Biochemist: The target is the copper chaperone PCu(A)C from Alphaproteobacteria.

Target sequence: MKKTSLALSIGLIMSLVGPAFATEITLGDAMARVTPRGVGAAFMTISNNSDRVKKVVSAKAKGVGKAELHTHINDNGIMRMRRVENFSVPAGGSHVLQPGGDHVMLFDVSQEVRNMNKIAVTLGFDDGSTSMIEIPIMSMKTGKKDYGQKQHDHHMK

Starting minibinder: PSEEERAFYLRRQGVKEEYRERLERYMSDEDINLVFKIILASLNFDNYEESIKKMREMYDDVLKELE

Structural biologist: Every structure and binding outcome here is a prediction, with no measured affinity behind it.

Biochemist: What does p.Tyr9Arg + p.Ser42Trp + p.Glu57Asp do to the binder?

Structural biologist: It is expected to be a much weaker binder, with no reliable placement on the target. Originally, binder Tyr9 rests on target Ile78, Ser42 on target Val39, and Glu57 pairs with target Arg37. Tryptophan may crowd its site, or aspartate fall short. The start remains the current lead.

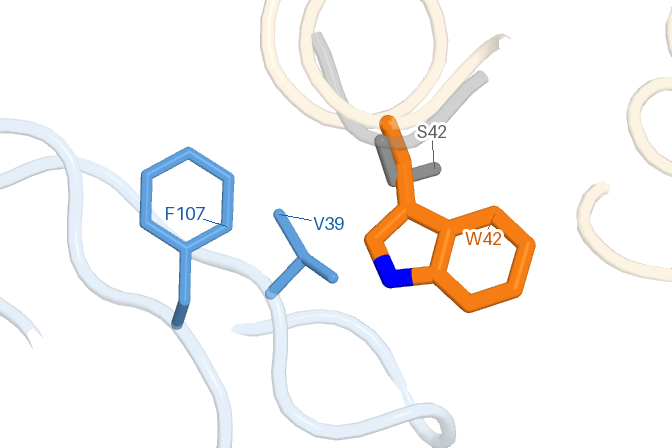
The p.Ser42Trp replacement overlaid on the earlier pose near target Val39 and Phe107, with the old side chain gray, the new orange and target residues blue. Throughout, dashed lines are the polar contacts of just the one model drawn; the text goes by what most predictions agree on, which may be fewer bonds.

Biochemist: And p.Tyr9Arg + p.Arg12Tyr + p.Val62Glu?

Structural biologist: A weaker binder is expected. Binder Arg9 still meets target Ile78, which Tyr12 only grazes. Glu62 keeps valine's contact with target Pro36 but loses target Met140, as does binder Leu66. A charge may suit that nonpolar patch poorly.

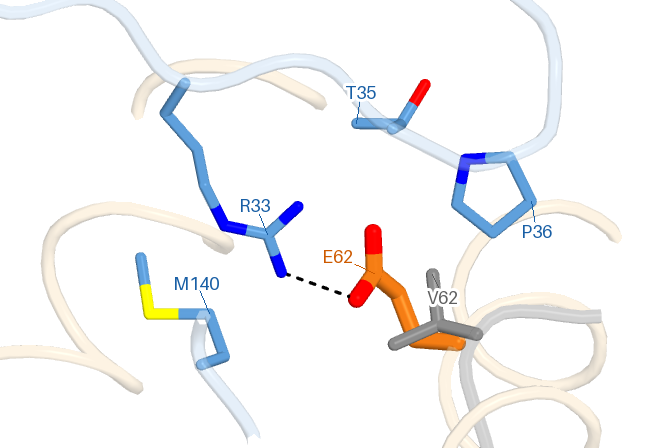
The p.Val62Glu replacement near target Pro36 and Met140.

Biochemist: What about p.Pro1His + p.Leu34Ile + p.Glu57Arg?

Structural biologist: This design is expected to be a weaker binder. Binder His1 gains hydrogen bonds to target Asp75 and Asn76, and Ile34 adds target Pro99 to leucine's partners, target Arg33 and Phe43. However, reversing the charge at binder position 57 removes the salt bridge to target Arg37, which may outweigh those gains.

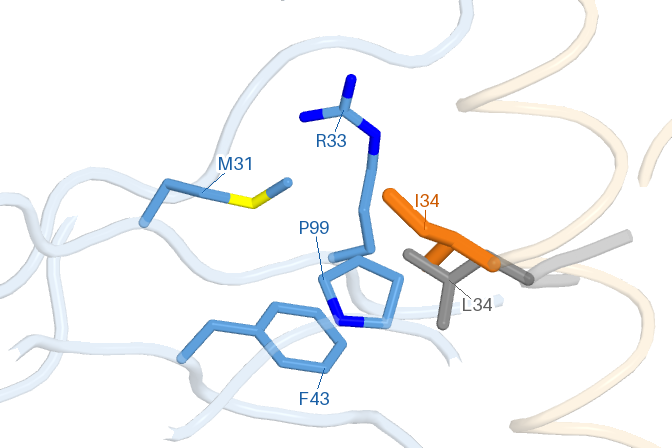
The p.Leu34Ile replacement beside target Arg33, Phe43 and Pro99.

Biochemist: How does p.Glu5Ser + p.Ile39Tyr + p.Glu57Ala fare?

Structural biologist: We expect a far weaker binder, without a dependable pose. Serine and alanine cannot make the glutamates' salt bridges to target Arg80 and Arg37, while tyrosine adds bulk in the binder's second helix. Any of these could matter.

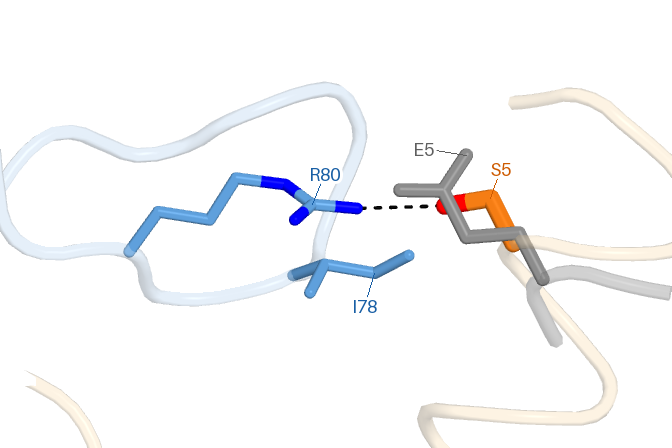
The p.Glu5Ser replacement near target Ile78 and Arg80.

Biochemist: And p.Ile39Tyr alone?

Structural biologist: That suffices for a much weaker expected binder, again of uncertain position. Binder Ile39 only brushes target Thr35, so its contacts explain little. Perhaps the ring disturbs the binder's own helix packing.

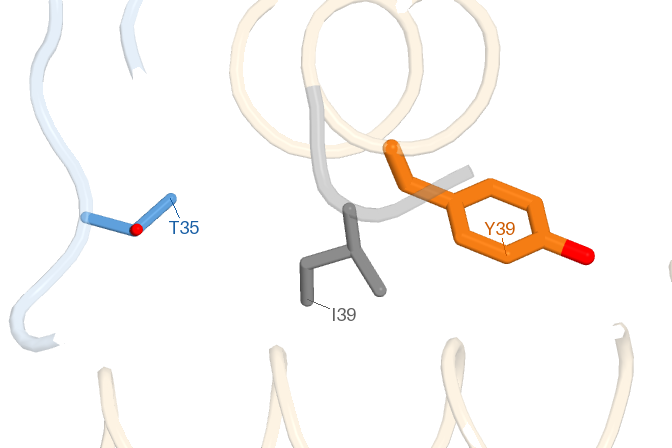
The p.Ile39Tyr replacement near target Thr35.

Biochemist: What comes of p.Pro1Met + p.Met27Leu + p.Leu34Glu?

Structural biologist: It is expected to be a far weaker binder, and no trustworthy complex emerges. Three packing sites change together: binder Pro1 on target Asn76 and Ile78, Met27 on target Met140, and Leu34 on target Arg33 and Phe43. Their effects cannot be separated.

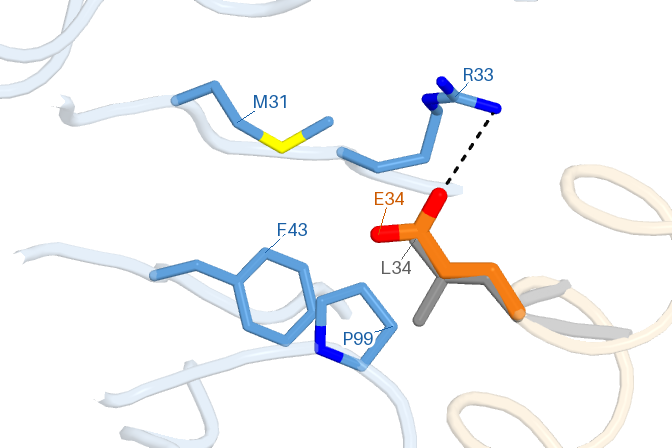
The p.Leu34Glu replacement near target Met31, Arg33 and Phe43.

Biochemist: What about p.Ala41Gly?

Structural biologist: This is expected to be a stronger binder and becomes the current lead. Binder Ala41 presses against target Met81 and Met105, whereas glycine scarcely reaches them, and binder Lys37 gains contact with target Gly100. Glycine usually costs helix stability, but removing the methyl group may let this helix settle more comfortably.

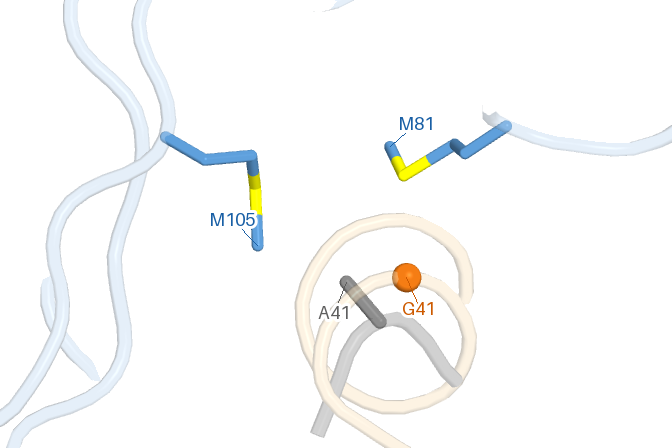
The p.Ala41Gly replacement facing target Met81 and Met105.

Biochemist: Building on that, p.Glu5Gln + p.Arg25Ser + p.Met27Leu?

Structural biologist: A much weaker binder is expected, with no clear pose. Glutamine lacks the charge that pairs binder Glu5 with target Arg80, and leucine reshapes the side chain at 27 that lies on target Met140. Binder Arg25 has no stable target partner, making it a less obvious cause.

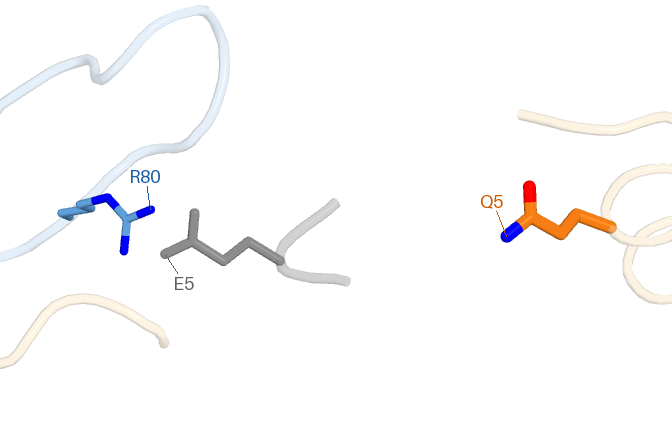
The p.Glu5Gln replacement overlaid on the earlier pose beside target Arg80.

Biochemist: And p.Pro1Met + p.Phe8Tyr + p.Leu34Glu?

Structural biologist: It is expected to be a weaker binder, sitting in a different pose. Binder Met1 loses proline's contacts, and position 8 makes no steady contact either way. Glu34 leaves target Arg33, Phe43 and Pro99, only skimming target Thr35 and Met140. Which replacement drives the move is unclear.

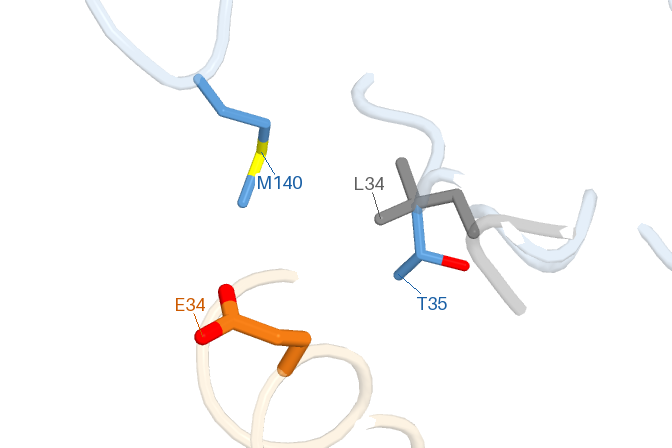
The p.Leu34Glu replacement near target Thr35 and Met140, with the old binder overlaid on the new pose.

Biochemist: How about p.Arg6Ile + p.Tyr9Met + p.Glu65Asn?

Structural biologist: Expect a far weaker binder that cannot be placed with confidence. Binder Arg6 makes only glancing contacts, but methionine removes the ring lying on target Ile78, and asparagine cannot reproduce Glu65's salt bridge to target Arg114. Either loss could contribute.

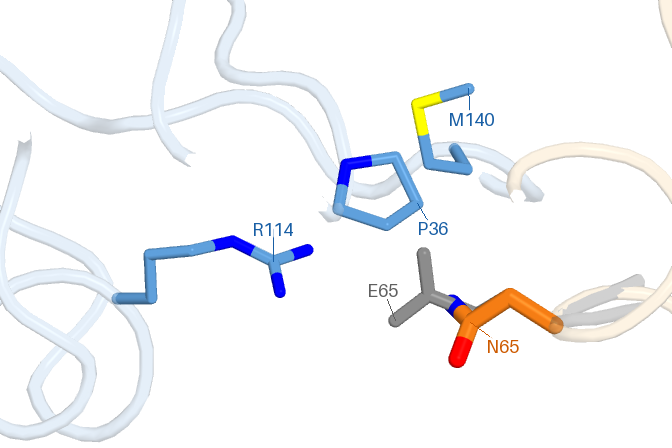
The p.Glu65Asn replacement overlaid on the earlier pose near target Pro36 and Arg114.

Biochemist: What happens with p.Glu24Ile + p.Gly41Lys + p.Val62Ile?

Structural biologist: The design is expected to be a much weaker binder, its pose unresolved. Binder Glu24 has no steady partner, and isoleucine modestly enlarges Val62 against target Pro36 and Met140. I suspect Lys41, which puts a long, charged chain by target Met81 and Met105, where even alanine is less favored than glycine.

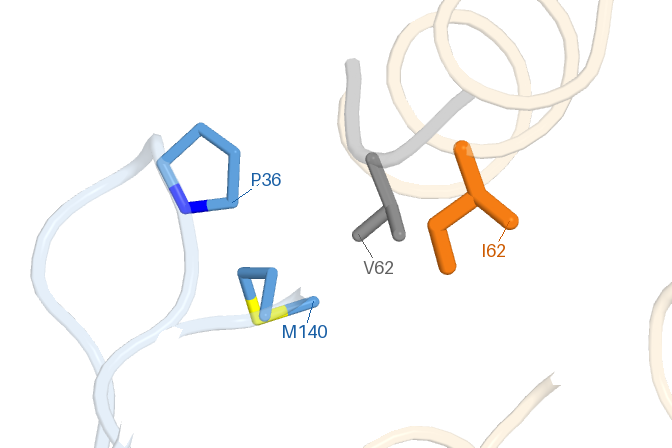
The p.Val62Ile replacement overlaid on the earlier pose near target Pro36 and Met140.

Biochemist: And p.Asp31Glu?

Structural biologist: A far weaker binder is expected, with no convincing pose. Binder Asp31 forms a salt bridge with target Arg33. Glutamate keeps the charge but adds a methylene, suggesting that this site depends on precise reach.

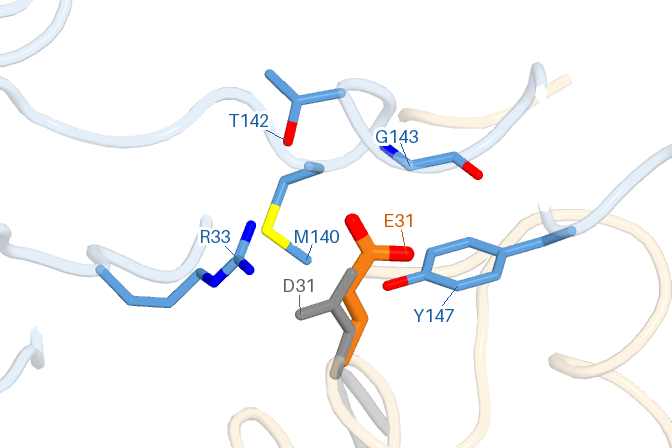
The p.Asp31Glu replacement overlaid on the earlier pose near target Arg33 and Met140.

Biochemist: What of p.Pro1Glu + p.Ile38Val + p.Lys54Asp?

Structural biologist: This is expected to be a much weaker binder, and its placement is uncertain. Valine may underfill the site binder Ile38 occupies against target Arg33, Val39, Gly40 and Ala41, and Pro1's packing is also at risk. Removing Lys54's positive charge beside target Arg37 looks sensible, but does not rescue the combination.

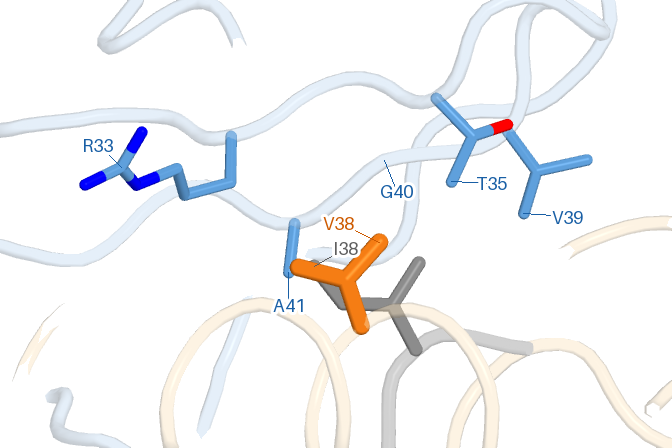
The p.Ile38Val replacement among target Arg33, Val39, Gly40 and Ala41.

Biochemist: And p.Glu5Asp + p.Asp31Val + p.Asp61Trp?

Structural biologist: We expect a far weaker binder, lacking a credible pose. The original binder acids pair with target Arg80, Arg33 and Arg37, respectively. Shortening the first and stripping the charge from the others plausibly undermines all these salt bridges.

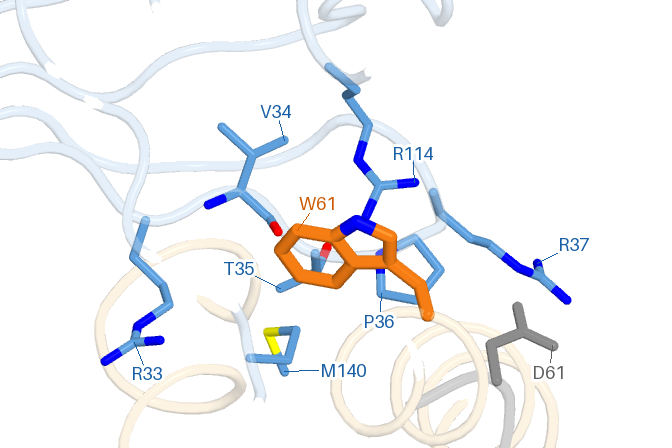
The p.Asp61Trp replacement overlaid on the earlier pose near target Pro36 and Arg37.

Biochemist: How does p.Leu34Glu + p.Lys37Thr + p.Asp61Glu compare?

Structural biologist: It is expected to be a stronger binder, and takes over as the current lead. Binder Glu34 keeps leucine's contact with target Phe43, touches target Met31 and adds a salt bridge to target Arg33. Thr37 trades lysine's contact with target Gly100 for target Phe43, His72 and His103. Glu61, like the aspartate, meets target Pro36 and pairs with target Arg37. Since Glu34 also appears in designs predicted to be weaker, any benefit seems to depend on context, perhaps the smaller neighbor at 37.

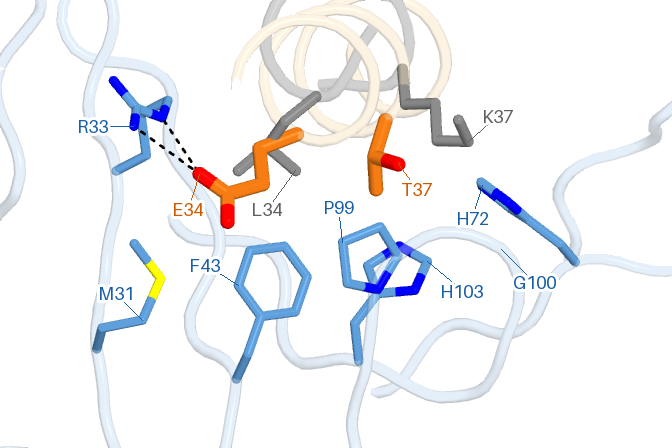
The p.Leu34Glu + p.Lys37Thr replacements near target Arg33, Phe43, His72 and His103.

Biochemist: From there, p.Leu66Ala?

Structural biologist: That gives a much weaker expected binder, with no reliable pose. Binder Leu66 lies against target Met140, and alanine is probably too short to preserve this hydrophobic contact.

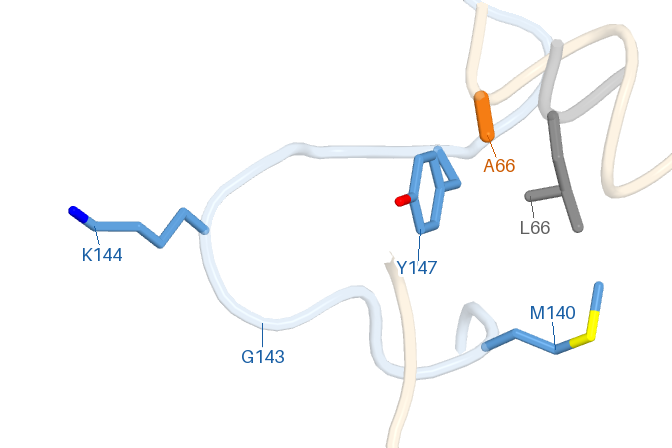
The p.Leu66Ala replacement near target Met140.

Biochemist: And p.Ile38Lys + p.Phe45Val + p.Glu57Leu?

Structural biologist: It is expected to be a far weaker binder, whose position is unresolved. Lysine brings positive charge into binder Ile38's snug site beside target Arg33, and leucine cannot form Glu57's salt bridge with target Arg37. Binder Phe45 only grazes target Met81, so its role is less clear.

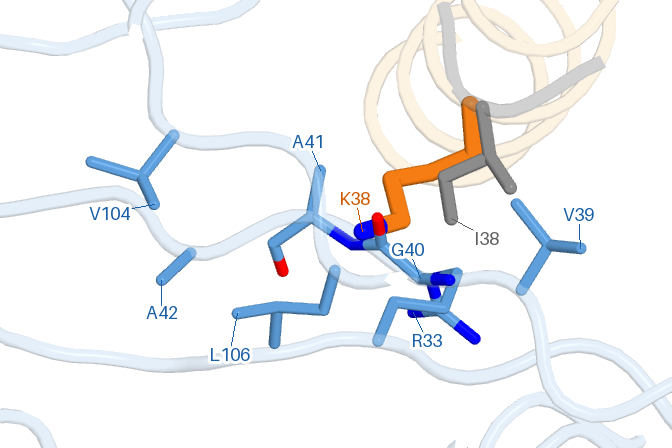
The p.Ile38Lys replacement overlaid on the earlier pose near target Arg33, Val39 and Ala41.

Biochemist: Which design is best overall?

Structural biologist: The one carrying p.Leu34Glu + p.Lys37Thr + p.Ala41Gly + p.Asp61Glu. It is expected to be a much stronger binder than the start, with a confidently modelled interface.

Its sequence: PSEEERAFYLRRQGVKEEYRERLERYMSDEDINEVFTIILGSLNFDNYEESIKKMREMYDEVLKELE

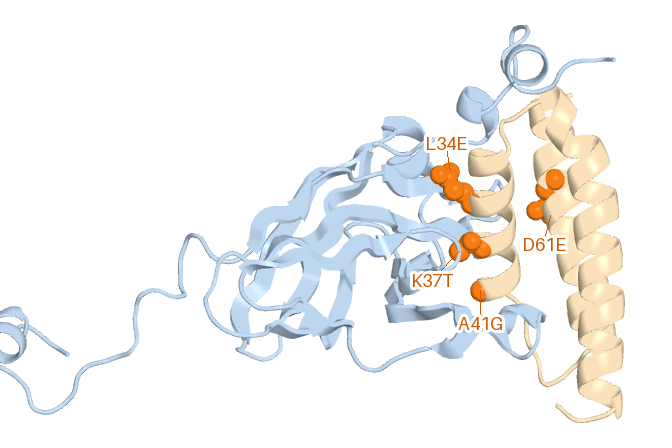
The final complex, with the target pale blue, the binder pale orange and side chains differing from the start as orange spheres.

Biochemist: So what does this target want from a binder?

Structural biologist: The predictions favor acids facing its arginines: binder Asp31 and Glu34 at target Arg33, and Glu57 and Glu61 at target Arg37. They favor nonpolar packing from binder Ile38 against target Val39, Gly40 and Ala41, from Val62 and Leu66 against target Met140, and from Tyr9 against target Ile78. Small side chains appear to suit the second helix, with Gly41 facing target Met81 and Met105, and Thr37 by target Phe43 and the histidines.

Single replacements argue against lengthening binder Asp31, trimming Leu66 or putting tyrosine at 39. Less certainly, since the evidence comes from combinations, the predictions disfavor removing the acid at binder position 57, altering Glu5, or placing charge at 38, 41 or 62.